Researcher: This site mixes an exposed strand edge, oily side chains and a charged loop, so a binder has to satisfy backbone hydrogen bonds, nonpolar surface and charge at once. The target is a putative calpain-like cysteine peptidase from Trypanosomatidae.

Target sequence: MGGSNSTNRKIIYKNGRPTFKGDEVVKGFERDNGLLFRIVKRKKGHQTWAFYNDTTQYNMRINVTFAAGCELTALGHTKVVKGERGEWVATVVVMPGKTEMFVEGKIEGFKSNMDAYPVMSDGNGNRLAAGGAVAN

Starting minibinder, 63 residues: MDFEIEFFLNGRRVTADEEDARPMIDAVQSAAEQLKDGQSVEENLRLPDGNRYEFRIRRRRRA

The two are predicted to dock like this:
Amino acid sequence: MGGSNSTNRKIIYKNGRPTFKGDEVVKGFERDNGLLFRIVKRKKGHQTWAFYNDTTQYNMRINVTFAAGCELTALGHTKVVKGERGEWVATVVVMPGKTEMFVEGKIEGFKSNMDAYPVMSDGNGNRLAAGGAVAN
Amino acid sequence: MDFEIEFFLNGRRVTADEEDARPMIDAVQSAAEQLKDGQSVEENLRLPDGNRYEFRIRRRRRA
């Protein structure tokens, strides 16, 4: 007789699992694109964000503009720059099956843009050559 | 009501009860749970086939 699973609920991942454990997992837009997960850990007014790409075929380019009232530290491979009005612009690319640490700090309002693009492209609509240098 | 919420698919406004809004419902609910008065969140996801899902949510200040 197997044990009961009634004491917790689990997110079901299709192609691996994240390497960061948080308090909250926010599913990305699920229809038609596979799964991108934002993983959030909260501690005493402080948040840590990571993204997990549960696809096998798409890179996820993530760009988030955080309100100027935020206080952020870039994590992992995330690039953060300040805008002219003091907003924080954070950018990372998450490859299939990877977990990327994103930012931590005091987070308030934000605007995110997330683009899924095939791993055999540069994310600008250009297809990468598969067999050496060719002109297409 | 505390929130103003908008959903879009490819720039077209859709309502929360339409199938085209369904992919965004869990994400907007998560945003609603963490917003403070006067804060807003916008999220956009573009798929490789060109479809773009977008929602905007703002929590109103109490009078």

How do they fit together?

Modeller: The structures and binding effects are all computed estimates, untested by experiment. The binder's second strand pairs with the target strand from F110 to A116, while its first helix lies along target E24 to R31. Target F29 sits among side chains from that helix and the binder's second and third strands. Every swap is in the binder, and each variant is compared with the parent, the best design so far.

Researcher: Summarise what E42→D does to binding.

Modeller: Predicted binding is essentially unaltered, and the parent stays. On the pairing strand, the shorter aspartate loses the salt bridge to target K111 but still rests against it and keeps the backbone hydrogen bonds to target F110 and S112. That suggests the salt bridge is dispensable.

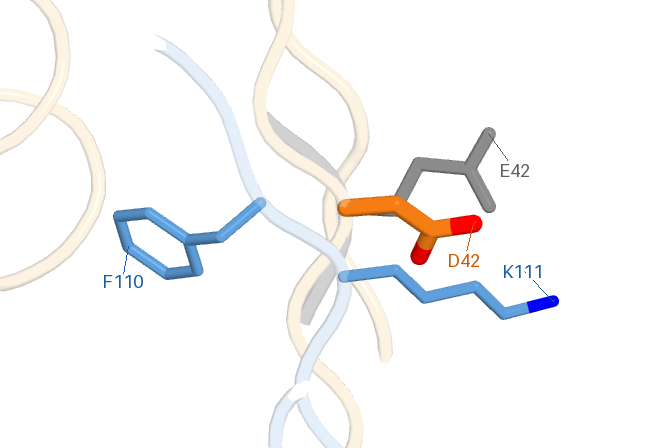
E42→D beside target F110 and K111, with the old side chain gray, the new one orange and target residues blue. The close-ups each come from a single predicted structure, whose polar contacts are dashed; the discussion ignores those that don't recur across predictions.

Researcher: What happens if we go with F55→M?

Modeller: Predicted binding gets weaker. F55, on the third strand, packs against target F29, whereas methionine makes no lasting contact. It is also nonpolar, but probably too flexible to replace a flat ring here.

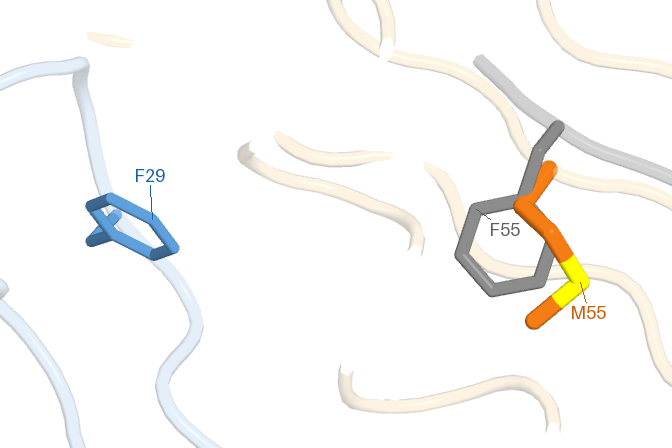
F55→M with target F29.

Researcher: Should I worry about P48→D + F55→N?

Modeller: Yes, binding is predicted to worsen sharply, with no reliable bound arrangement. The loop residue P48 lay against target Y58 and A116, and F55 against target F29. Both nonpolar contacts give way to polar groups that are costly to bury, though the blame cannot be divided.

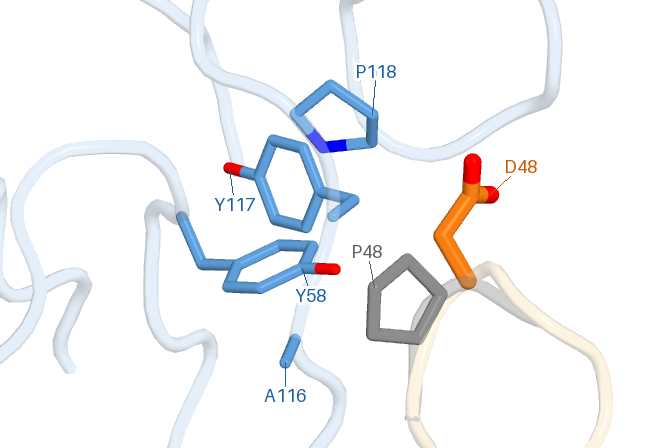
P48→D with target Y58, A116, Y117 and P118.

Researcher: Is M24→K + E42→A bad news?

Modeller: Yes, predicted binding suffers badly and the complex becomes uncertain. Lysine puts a charge where the helix's M24 touched target F29, and alanine removes the acid facing target K111. Since E42→D tolerated losing that salt bridge, I suspect the lysine, but alanine may also be a poorer strand residue.

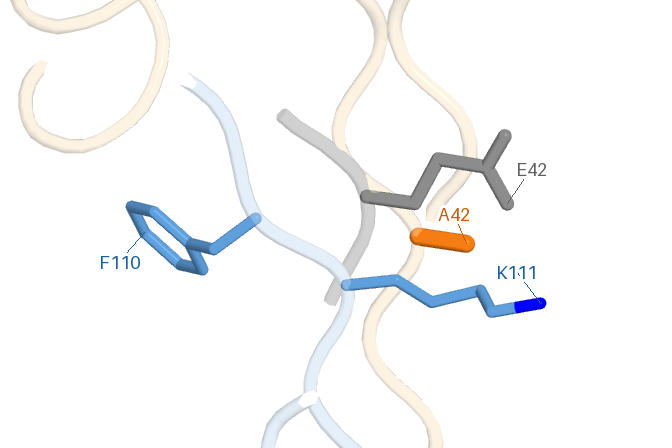
E42→A with target F110 and K111.

Researcher: Sum up the effect of I25→L + S40→A.

Modeller: Predicted binding is enhanced, and this becomes the parent. S40 only grazed target G109 and F110, whereas A40 forms a backbone hydrogen bond with F110, extending the strand pairing. Binder P48 also picks up target L35. Neither residue at helix position 25 holds a target contact. The extra pairing is a plausible cause, but neither swap is isolated.

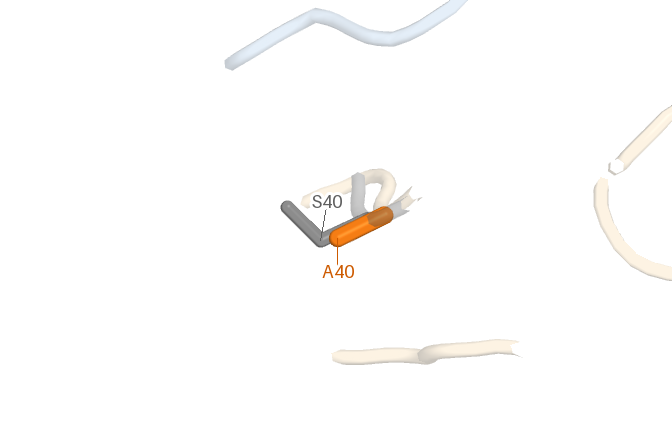
S40→A, with no target residue near enough to be drawn.

Researcher: Where does P23→A leave binding?

Modeller: Roughly unchanged in the prediction, so we keep the parent. The helix's proline lay against target F29, E30 and R31, which alanine only brushes. Binder D26 gains contact with target K27, while P48 loses target L35. The proline's packing appears nonessential.

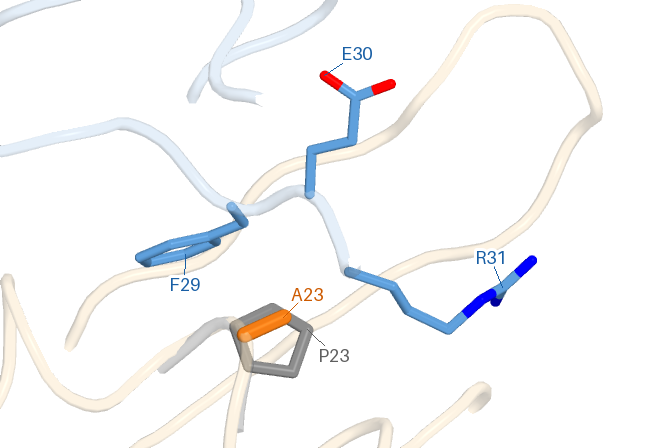
P23→A with target F29, E30 and R31.

Researcher: Might S30→K + E43→T wreck binding?

Modeller: Yes, a large loss is predicted, with no dependable placement of the binder. On the helix, S30 hydrogen-bonded to target E24 and touched V26, a spot lysine may crowd. On the strand, E43 formed a salt bridge with target R38, hydrogen-bonded to S112 and packed against F29 and F110. Threonine has neither its reach nor its charge. Either swap could be responsible.

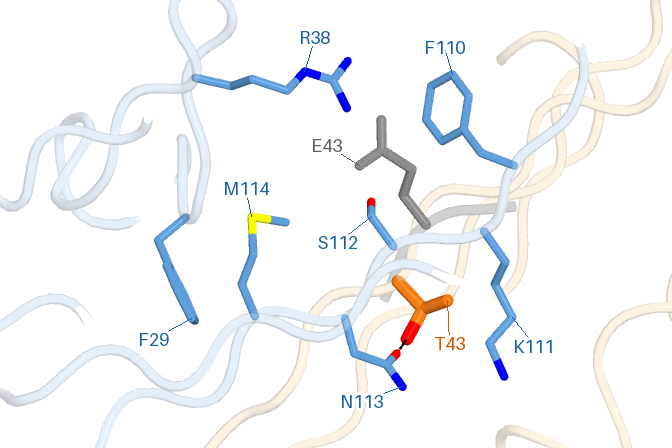
E43→T with target F29, R38 and F110 through M114.

Researcher: Frankly, is E42→D + E43→D trouble?

Modeller: Yes, predicted binding falls steeply. D43 keeps target F29 and the S112 hydrogen bond but loses the R38 salt bridge and F110 packing. D42 still bridges to target K111, though its backbone bond to F110 goes. The helix also loses contacts with target F29 and E24. As E42→D alone was neutral in the earlier parent, the likely problem is an acid too short at 43.

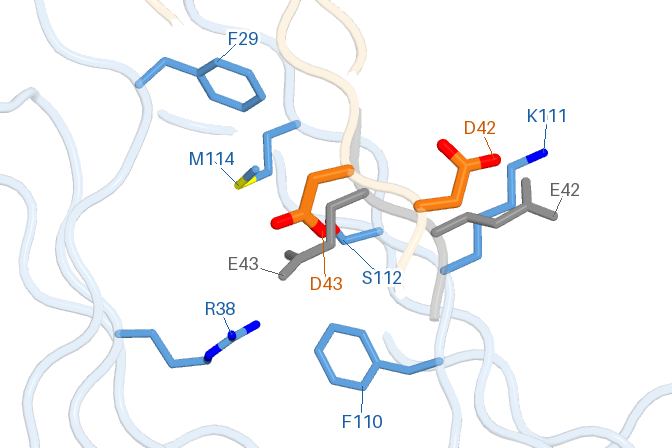
E43→D + E42→D with target F29, R38, F110, K111, S112 and M114.

Researcher: Give me the consequence of D17→N + Y53→F.

Modeller: Modelled binding is about the same, and the parent stands. Loop position 17 has no stable target contact either way. On the third strand, phenylalanine packs against target F29 as tyrosine did, so the hydroxyl at 53 seems unnecessary.

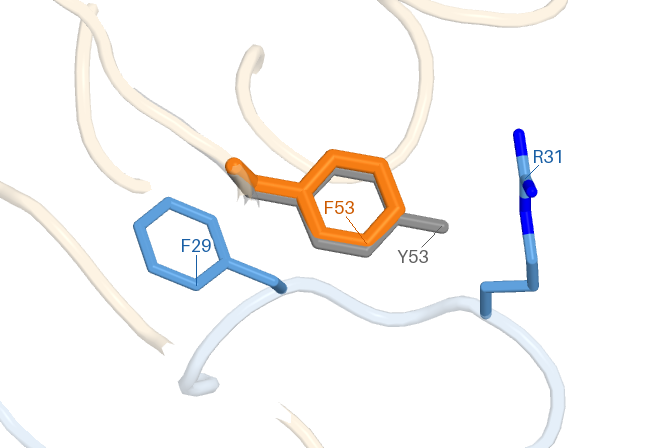
Y53→F with target F29 and R31.

Researcher: What if we take P23→A + E43→Q?

Modeller: Predicted binding gets much weaker, and no convincing complex emerges. P23→A was harmless in this same parent, which points to E43→Q or the combination. Glutamine has glutamate's length but cannot form its salt bridge with target R38. Together with the aspartate result, this suggests that position 43 needs both charge and reach.

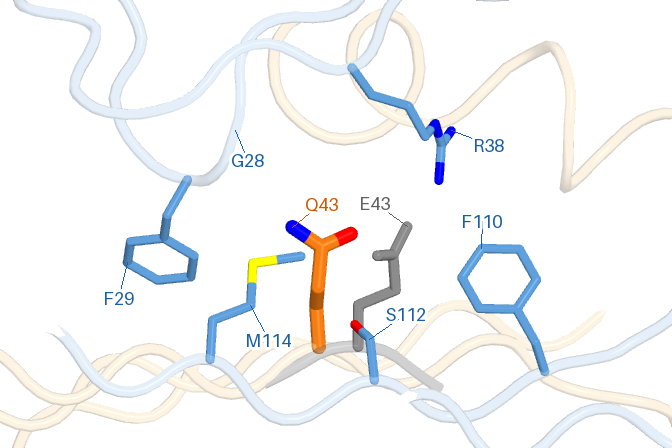
E43→Q with target G28, F29, R38, F110, S112 and M114.

Researcher: Is L45→F a reason for concern?

Modeller: No, it should enhance binding according to the prediction, and it becomes the parent. On the pairing strand, leucine touched target F29 and M114. Phenylalanine keeps those and also reaches target G28, L36, M60 and D115. The larger ring apparently fills a mostly nonpolar hollow that leucine left partly empty.

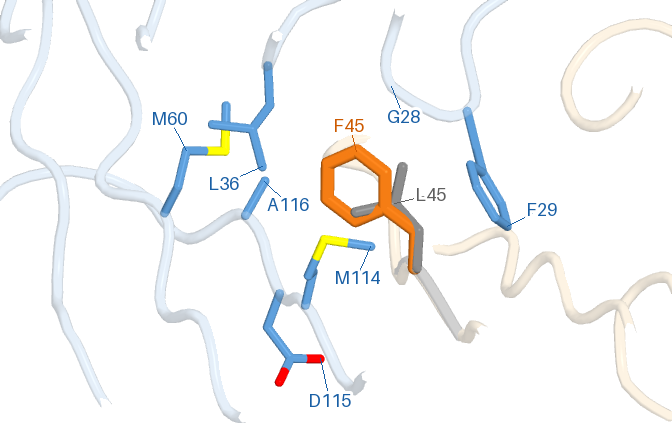
L45→F with target G28, F29, L36, M60, M114, D115 and A116.

Researcher: Does P23→L + L47→Y spell bad news?

Modeller: No, predicted binding rises, and both swaps carry forward. L47, at the end of the pairing strand, touched only target F29. Tyrosine adds packing against target R31 and D32 and hydrogen bonds to the backbone of E30 and R31, so a ring with a polar tip seems suited to this loop. L23 keeps target E30 and R31 but leaves F29.

The helix's contacts change too: the backbones of binder L25 and D26 now hydrogen-bond to target E30, while M24 and A27 leave target F29. Binder F45 loses target L36. The gain belongs to the pair.

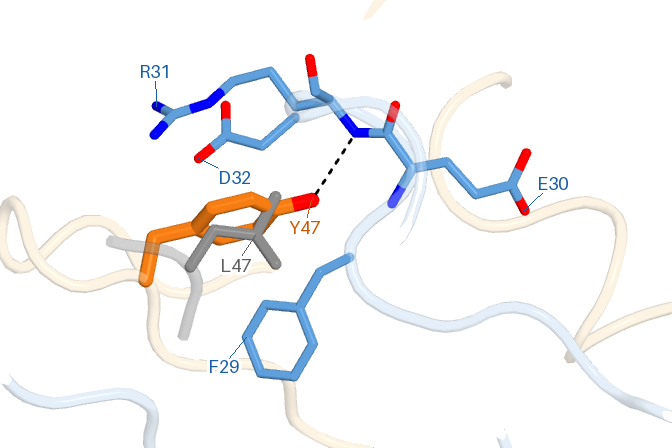
L47→Y with target F29, E30, R31 and D32.

Researcher: Summarise the effect of A27→G.

Modeller: Predicted binding is practically unaltered, so alanine stays. This helix residue only skimmed target V26, K27 and E30, and glycine still skims V26 and E30. The methyl group seems to contribute little.

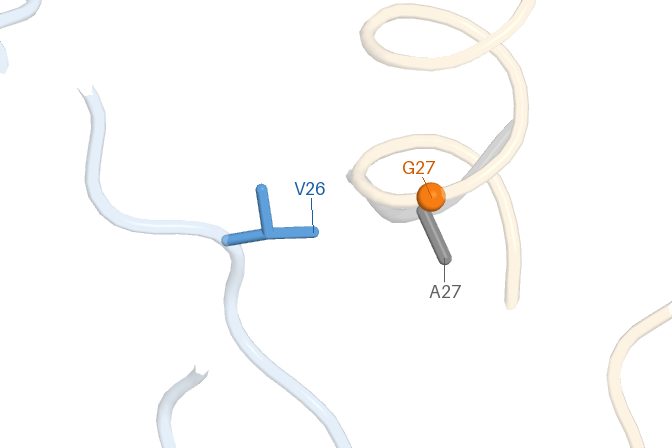
A27→G with target V26.

Researcher: What happens with R46→Y + Y47→F?

Modeller: Predicted binding gets far weaker, and the binder shifts. Y46 keeps the backbone pairing with target M114 and A116 but loses arginine's salt bridge to D115. F47, lacking the hydroxyl, leaves the target's F29 to D32 stretch for L35. The helix loses contacts with target K27 and E30, and a new hydrogen bond from binder Q39 to target E108 does not compensate. This variant cannot separate the swaps.

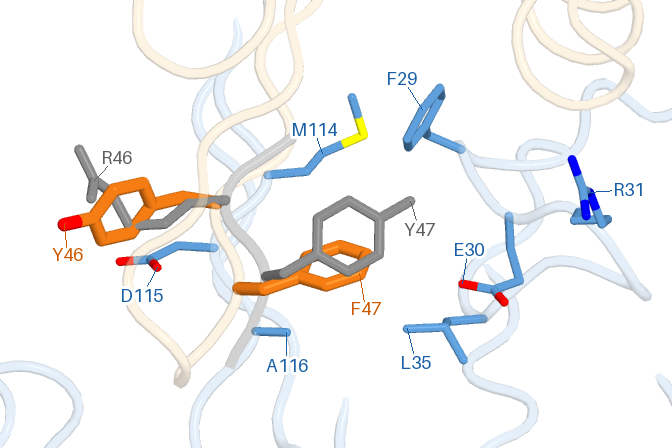
R46→Y + Y47→F with target F29, E30, R31, L35, M114, D115 and A116.

Researcher: Should P48→M + D49→E worry me?

Modeller: Yes, binding is predicted to worsen greatly. In this binder loop, methionine still touches target Y58 but trades packing against A116 for a backbone hydrogen bond. E49 loses aspartate's salt bridge to target R31, which pairs with binder D20 instead. The binder moves, and its helix regains target F29 while losing hydrogen bonds to K27 and E30. Proline's rigidity and the shorter acid may both help position the loop.

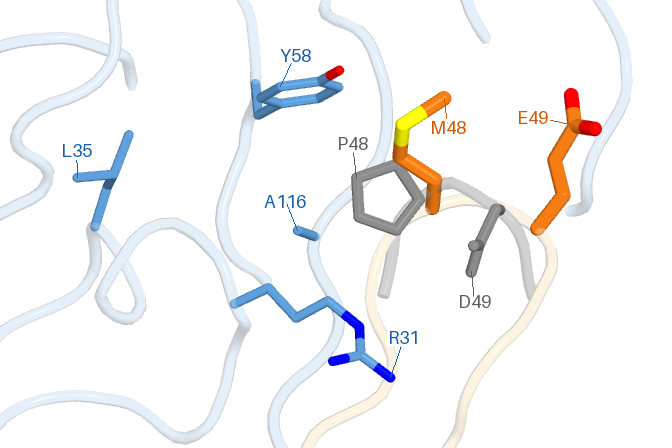
P48→M + D49→E with target R31, L35, Y58 and A116.

Researcher: Honestly, is E42→Q + R46→K bad for binding?

Modeller: No, the prediction is neutral, and the parent is retained. The salt bridges to target K111 and D115 disappear, yet both strand residues keep their backbone bonds and packing. Neither bridge looks essential, so losing the one to D115 probably does not by itself explain R46→Y + Y47→F.

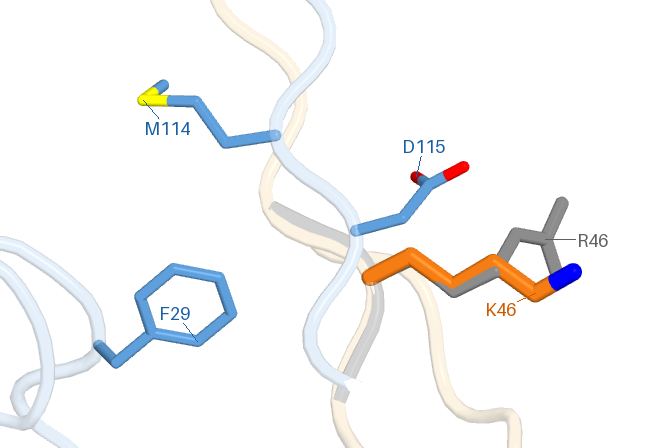
R46→K with target F29, M114 and D115.

Researcher: Sum up Y47→F on its own.

Modeller: Predicted binding is reduced. The ring still packs against target F29 and R31, but loses D32 and the hydrogen bonds to the E30 and R31 backbone. Binder L25 also loses its bond to target E30, and a new one from binder Y53 to target R31 does not make up the difference. This isolates the hydroxyl as useful. The drop is smaller than with R46→Y included, so that swap probably added harm of its own.

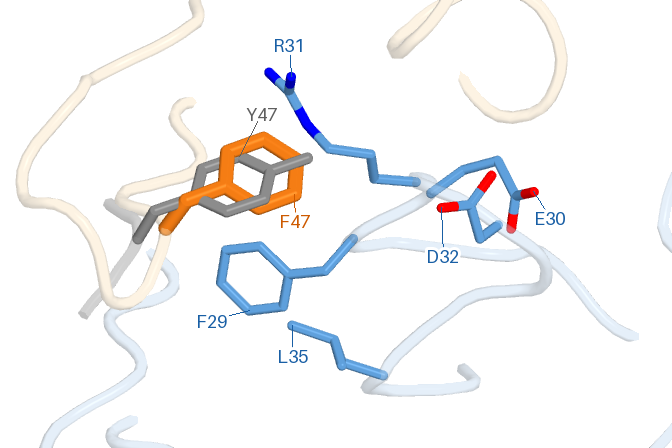
Y47→F with target F29, E30, R31, D32 and L35.

Researcher: Which design comes out best overall?

Modeller: The one carrying P23→L + I25→L + S40→A + L45→F + L47→Y. It is predicted to bind far better than the start, with a confidently modelled interface.

Final sequence: MDFEIEFFLNGRRVTADEEDARLMLDAVQSAAEQLKDGQAVEENFRYPDGNRYEFRIRRRRRA

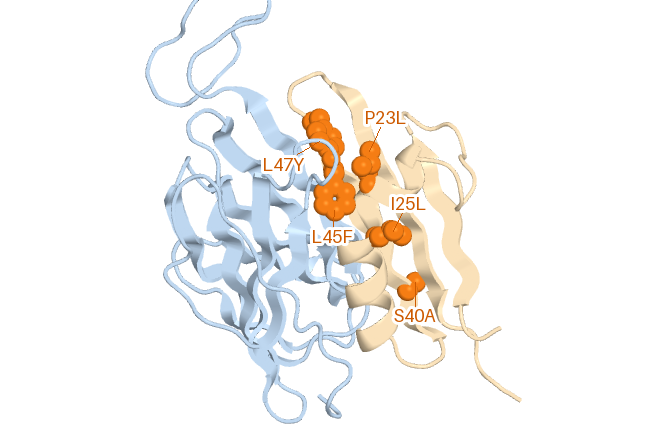
The final complex, with the target pale blue, the binder pale orange and side chains that differ from the start as orange spheres.

Researcher: So what does this target want from a binder?

Modeller: The predictions favor continuous backbone pairing from binder positions 40 to 46 along target F110 to A116. On that strand they favor glutamate at 43 to reach target R38, phenylalanine at 45 against target F29 and M114, and tyrosine at 47 to hydrogen-bond to the target loop's backbone. Phenylalanine is preferred over methionine at 55, and either phenylalanine or tyrosine serves at 53. Proline at 48, aspartate at 49 and serine at 30 are worth keeping, although that evidence comes from paired swaps.

There is more freedom at 23 and 27, and conservative changes pass at 42 and 46, whose salt bridges appear optional. The predictions argue against shortening or neutralising the acid at 43, removing the hydroxyl at 47 and, more tentatively, putting charged or polar side chains on the nonpolar contacts with target F29 and Y58.